Interviewer: What is the target, and where does the binder sit?

Designer: It is an archaeal protein containing an AP2-like integrase N-terminal domain. An 82-residue minibinder lies against its strands, where tyrosines and a valine offer a packing surface bordered by arginines.

Interviewer: The target sequence is: MQVGCGVYVHEVRGRPYLYFWHYETKGGRRVQVNEYVGPSAAPRSRAEAIRRCEAYCARMSQELDRFRAASLEGLRRALPT

And the starting binder is: GKTLTVTANKVDDDTGEMTPVKISGTFDLDSRIITSDSGRKFEVYVAGNSLMLIDEDDNDAVVIFKEDLSFDEAIEDILKNQ

The predicted pose of the binder on its target:
């Protein structure tokens, strides 16, 4: 599992736009996804980027929790008490 | 050029508000310009998971998201099919 996210500004014809990037795992490999957010100066764009970062981190934490639980279950089944 | 009809989002650069708009016209792959049925011309840029259309007069920005265009197919068509 590869975890990471952030923002960057990309100019389109000199117009600065905010993009949200994050890592996903597809077919066992790391893939970076880049998503349009909005005009970089607009308060709505900054608020949305924060919301997406929080949602991504929450989802990754849930995936880590599921991985931990599955790993421990496997160990408990394979090991004598 | 390839004929297209898309639902896009006009963007207010100050607020980030988006207003749905429908664009019908033709896309010229060589110049990367969409000419609408009303004669407006938009330069096409690929950025992230979207297309950014900028009015040739530099007045309006319009965004087309993957869900509105089957993004992978639209990108391949626009970039490969001229």
């Amino acid at each position: 599992m590869q975890v990471g996210c952030g923002v960057y500004v990309h100019e389109v014809r000199g117009r600065p736009y905010l993009y949200f990037w994050h890592y996903e795992t597809k077919g066992g490999r790391r893939v970076q996804v880049n998503e349009y957010v909005g005009p970089s100066a607009a308060p709505r764009s900054r608020a949305e980027a924060i919301r997406r970062c929080e949602a991504y981190c929450a989802r990754m934490s849930q995936e880590l929790d599921r991985f931990r639980a599955a790993s421990l279950e496997g160990l408990r089944r394979a090991l004598p008490t | 050029g390839k004929t297209l009809t898309v639902t896009a989002n006009k963007v207010d650069d100050d607020t980030g508000e988006m207003t749905p708009v429908k664009i019908s016209g033709t896309f010229d792959l060589d110049s990367r310009i969409i000419t609408s049925d009303s004669g407006r011309k938009f330069e096409v840029y690929v950025a992230g998971n979207s297309l950014m259309l900028i009015d040739e007069d530099d007045n309006d920005a319009v965004v087309i998201f993957k869900e509105d265009l089957s993004f992978d197919e639209a990108i391949e068509d626009i970039l490969k099919n001229q």

How are the variants judged?

Designer: Each is compared with the parent, the best design so far. All structures and outcomes here are computed predictions, not measurements.

Interviewer: What does E43R/N59Q do, in binder strand 4 and a loop?

Designer: It is predicted to be tolerated, without gain, so the parent stays. Glu43's salt bridge to target Arg13 gives way to neighbouring positive charges, and binder Glu17 loses its bridge to target Arg44, suggesting neither is essential. Position 59 still only grazes target Arg15.

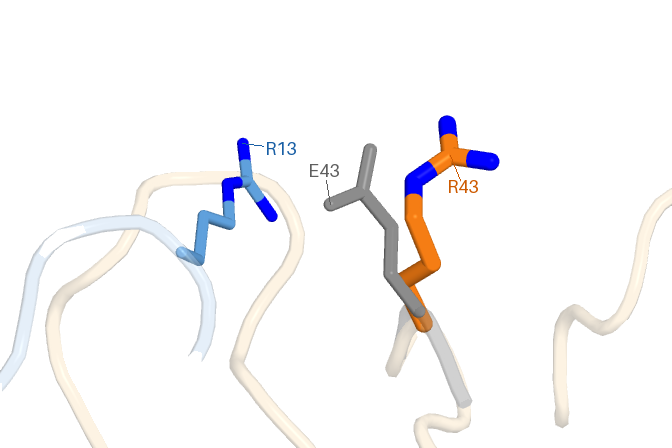
E43R beside target Arg13, with the old side chain gray, the new orange and the target blue. In every panel, a dashed line is a polar contact in that particular model; a bond that most other predictions lack is treated as absent in the text.

Interviewer: And the loop mutation D58W?

Designer: The modelled interface deteriorates sharply. Asp58 makes a backbone hydrogen bond with target Arg15, whereas the variant cannot be placed reliably. A small acidic residue may suit this arginine-rich edge better than a bulky ring.

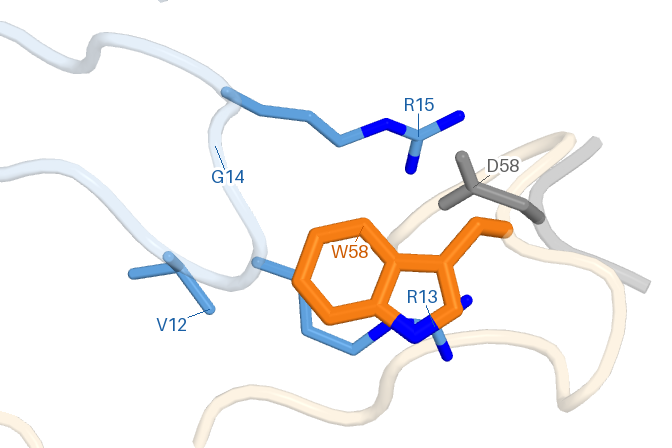
D58W laid onto the parent's pose, near target Val12, Arg13 and Arg15.

Interviewer: What about D14E/M52I, in a loop and strand 5?

Designer: The modelled interface improves, and this becomes the parent. Ile52 packs against target Val12, Tyr17 and Tyr36, as methionine does, while position 14 stays peripheral. Binder Ala47 and Ser50 gain hydrogen bonds to target Tyr19, although the salt bridge to target Arg44 goes. Branched isoleucine may steady the strand, but neither mutation is tested alone.

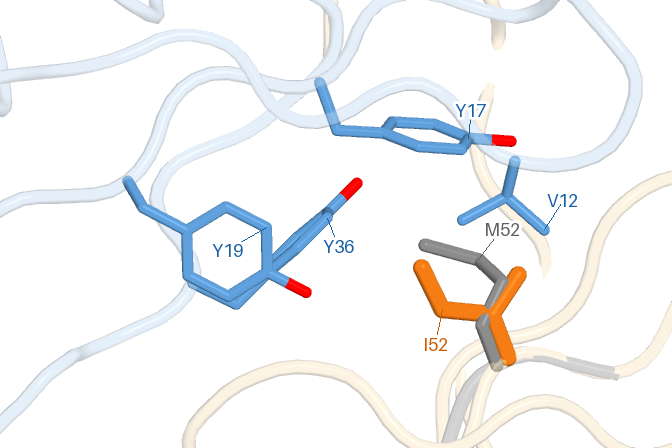
M52I among target Val12, Tyr17, Tyr19 and Tyr36.

Interviewer: How does N49R fare, in the loop before strand 5?

Designer: It is predicted to be severely damaging. Asn49 pairs backbone to backbone with target Asn34, rests against Glu35 and hydrogen-bonds to the Tyr36 backbone. With arginine no dependable arrangement emerges, perhaps because its long side chain cannot fit so close to the target's strand.

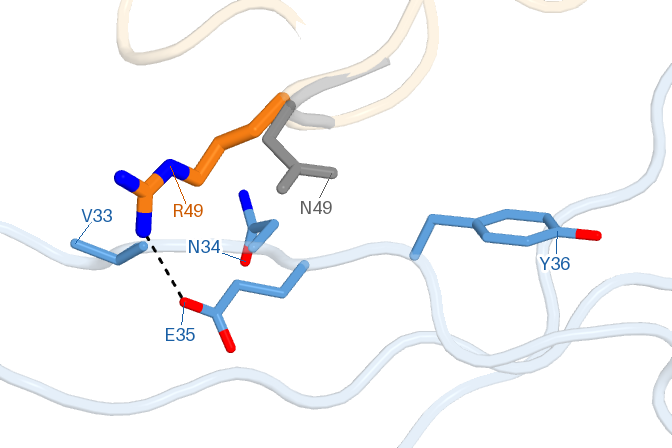
N49R beside target Asn34, Glu35 and Tyr36.

Interviewer: And G16E, in strand 2?

Designer: The modelled interface deteriorates greatly. Gly16 skims target Pro39, Ala42 and Arg44, and glutamate leaves the binder's placement uncertain. There may be little room for a side chain, or the backbone may need glycine's flexibility.

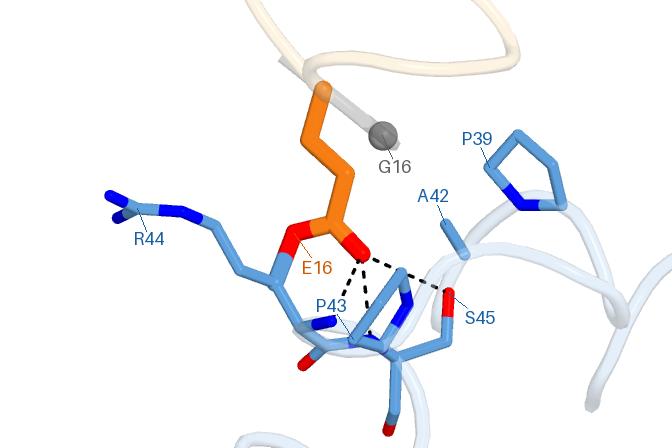
G16E near target Pro39, Ala42 and Arg44.

Interviewer: What happens with N49D/E67S, both in loops?

Designer: Heavy damage is predicted, with no trustworthy pose. Aspartate matches asparagine's size but lacks its hydrogen-bond donor, and would put negative charge near target Glu35. Binder Glu67 has no lasting target contact, so I suspect position 49, though the pair cannot prove it.

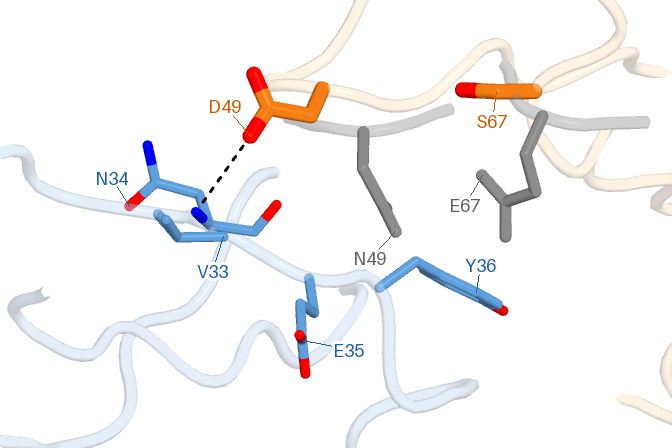
N49D/E67S with target Asn34, Glu35 and Tyr36.

Interviewer: What of Y45F/I52Y, in strands 4 and 5?

Designer: The modelled interface deteriorates markedly. Phe45 retains the packing against target Val12 and Arg13, and Tyr52 keeps its neighbours while adding packing and a hydrogen bond with target Tyr19. However, binder Ala47 stops packing against that tyrosine, and binder Asn49 loses target Asn34 and Glu35. The larger ring may displace that loop, outweighing the added contacts.

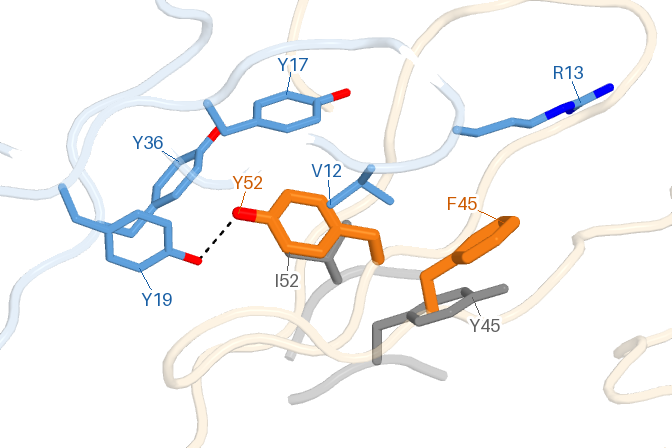
Y45F/I52Y with target Val12, Arg13, Tyr19 and Tyr36.

Interviewer: And V63T, in strand 6?

Designer: It is predicted to be very damaging. Val63 lies against target Tyr36, while the variant has no reliable placement. Threonine has nearly the same shape but exchanges a methyl for a hydroxyl, suggesting this contact needs to be nonpolar.

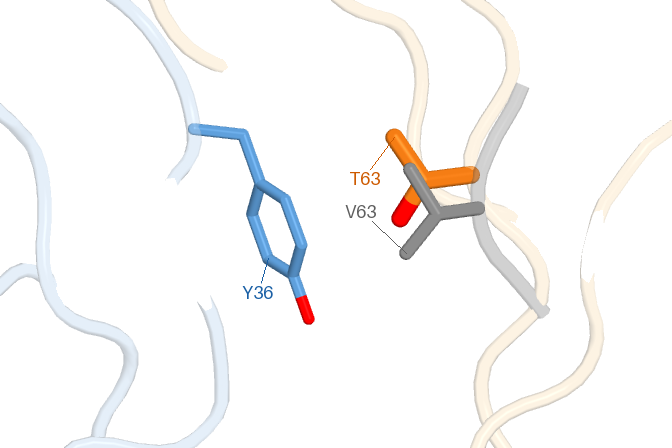
V63T laid onto the parent's pose, beside target Tyr36.

Interviewer: How about T15D/G16W, where a loop enters strand 2?

Designer: The modelled interface deteriorates badly. Both original residues brush target Ala42 and Arg44, and the variant's position is unresolved. That fits a need for glycine at 16, although Asp15 could contribute.

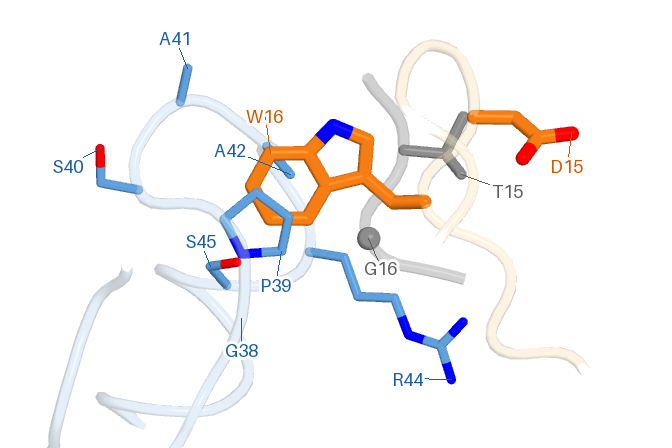
T15D/G16W laid onto the parent's pose, near target Pro39, Ala42 and Arg44.

Interviewer: What does A61D/V63M do, in a loop and strand 6?

Designer: The pair is predicted to be highly damaging, yielding no convincing complex. Ala61 lightly contacts target Arg15 and Tyr17, and Val63 meets target Tyr36. Either a poorly accommodated charge or methionine's extra length could be responsible.

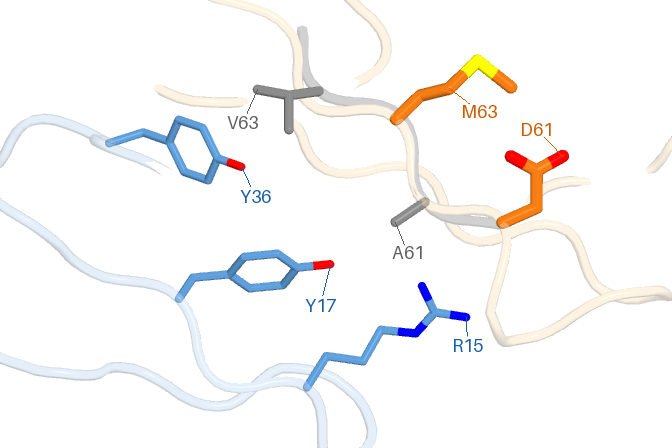
A61D/V63M laid onto the parent's pose, near target Arg15, Tyr17 and Tyr36.

Interviewer: And V46H, in strand 4?

Designer: It is predicted to be strongly advantageous and becomes the parent. Neither valine nor histidine makes steady contact with the target. Elsewhere, binder Thr15 gains a backbone-to-backbone hydrogen bond with target Arg44, binder Asp55 a backbone hydrogen bond with target Arg15, and binder Glu56 a salt bridge with target Arg13. Binder Ser50 loses its bond to target Tyr19. The effect seems indirect, and the contacts don't reveal how histidine produces it.

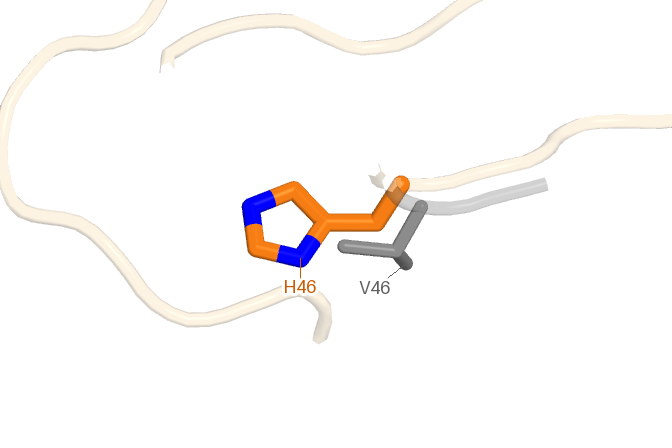
V46H, with no target residue close enough to be drawn.

Interviewer: What follows from the loop mutations D13L/E56Q?

Designer: The modelled interface deteriorates steeply, leaving the pose in doubt. In the parent, Asp13 grazes target Pro39 and Ala42, and Glu56 pairs with target Arg13. Removing two negative charges may reduce attraction to this basic site, but their effects cannot be separated.

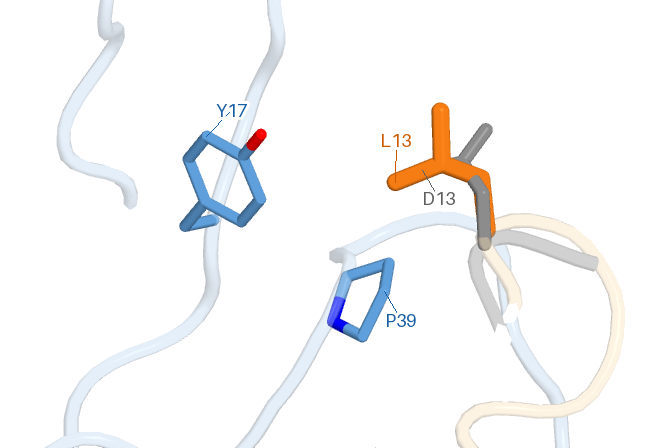
D13L near target Tyr17 and Pro39.

Interviewer: And E43Q/D58W?

Designer: Severe damage is predicted. The parent's Glu43 bridges to target Arg13 and its Asp58 bonds with target Arg15, but the variant has no dependable pose. D58W alone is very damaging in the starting design, so it is the likelier cause.

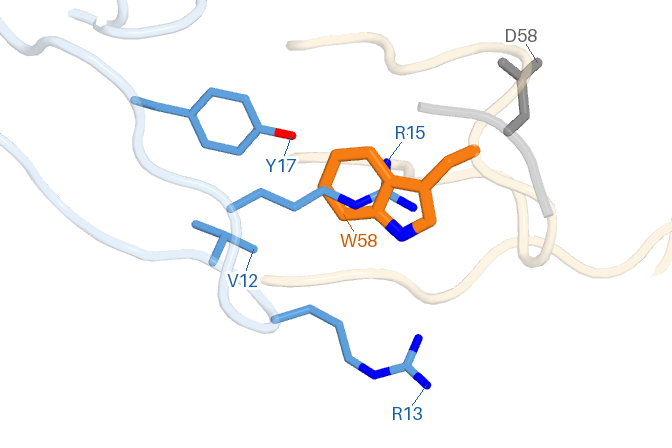
D58W laid onto the parent's pose, near target Arg13, Arg15 and Tyr17.

Interviewer: What about M18L/F65M, in strands 2 and 6?

Designer: The modelled interface deteriorates. Both original residues press against target Tyr36; Met65 still does, but Leu18 does not. The three contacts gained with V46H also disappear, despite new ones to target His10, Arg15 and Tyr19. Thinner packing around the target's Tyr36 may let the binder shift.

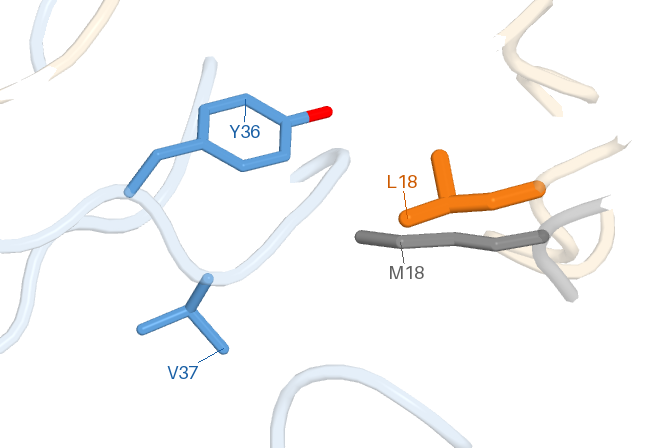
M18L near target Tyr36 and Val37.

Interviewer: How does the loop mutation N59E turn out?

Designer: It is predicted to be damaging. Position 59 keeps the backbone hydrogen bond it has with target Arg15 in this parent, but glutamate adds no salt bridge. Binder Thr15 loses its bond to target Arg44, while binder Ser50 regains target Tyr19. The local contacts don't explain the decline.

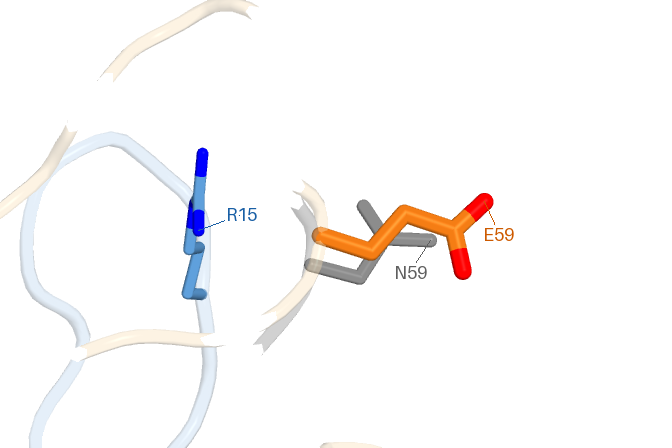
N59E beside target Arg15.

Interviewer: And T15W/E56D, both in loops?

Designer: The modelled interface is essentially unchanged, so the parent stays. Trp15 preserves the backbone bond with target Arg44 and adds packing against Pro43, while the shorter Asp56 loses the bridge to target Arg13. Gain and loss may cancel, or both may matter little.

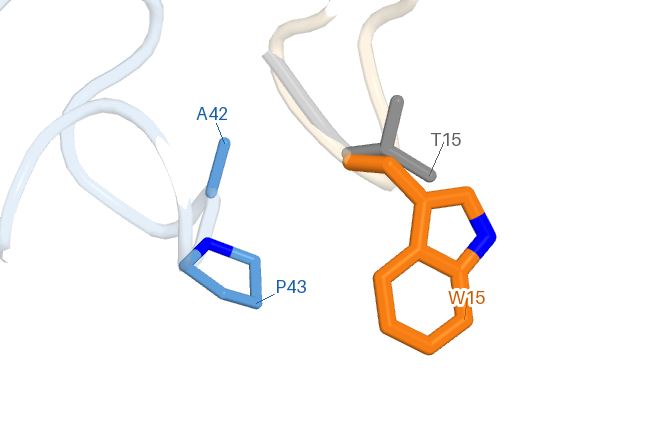
T15W near target Ala42 and Pro43.

Interviewer: What does N49M/N59K do?

Designer: It is predicted to be strongly damaging. Met49 keeps the backbone pairing with target Asn34 and packs against it and Val33, but loses the contacts with target Glu35 and Tyr36. Lys59 loses the bond to target Arg15, possibly through charge repulsion. Either mutation could be responsible.

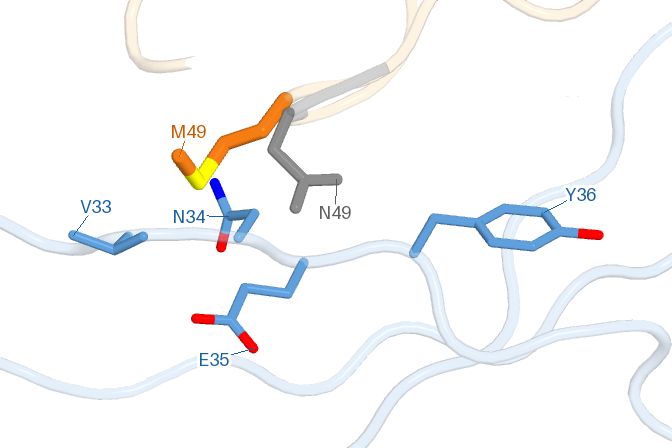
N49M beside target Val33, Asn34, Glu35 and Tyr36.

Interviewer: Which design is best overall?

Designer: The one carrying D14E/V46H/M52I, whose modelled interface is confident and greatly improved over the start: GKTLTVTANKVDDETGEMTPVKISGTFDLDSRIITSDSGRKFEVYHAGNSLILIDEDDNDAVVIFKEDLSFDEAIEDILKNQ

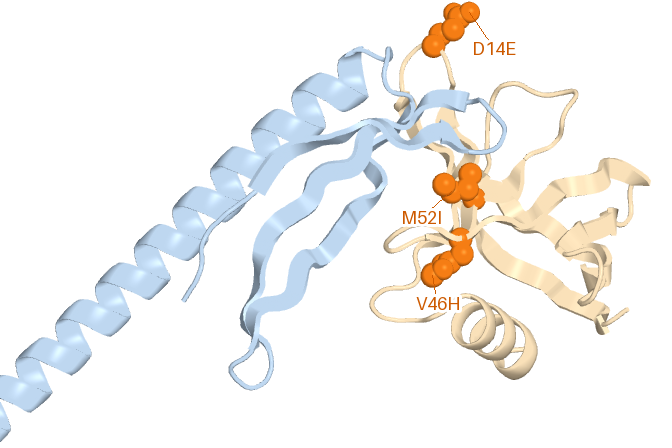
The final complex, with the target pale blue, the binder pale orange and the D14E/V46H/M52I side chains as orange spheres.

Interviewer: So what does this target want from a binder?

Designer: The predictions favor hydrophobic packing over target Val12, Tyr17, Tyr19 and Tyr36. The binder supplies it through aromatic Tyr45 and Phe65, small Ala47, branched Ile52 and Val63, and flexible Met18. They also favor asparagine at binder position 49, hydrogen-bonding to the target's strand, glycine at 16, and histidine at 46 despite its lack of steady contact.

Around that core, target Arg15 and Arg44 engage the binder's loops through backbone hydrogen bonds, while individual salt bridges to target Arg13 appear negotiable. The predictions argue against polarity at binder position 63 and tryptophan at 58 and, less certainly because the mutations are paired, against a large ring at 52 or thinner packing around target Tyr36.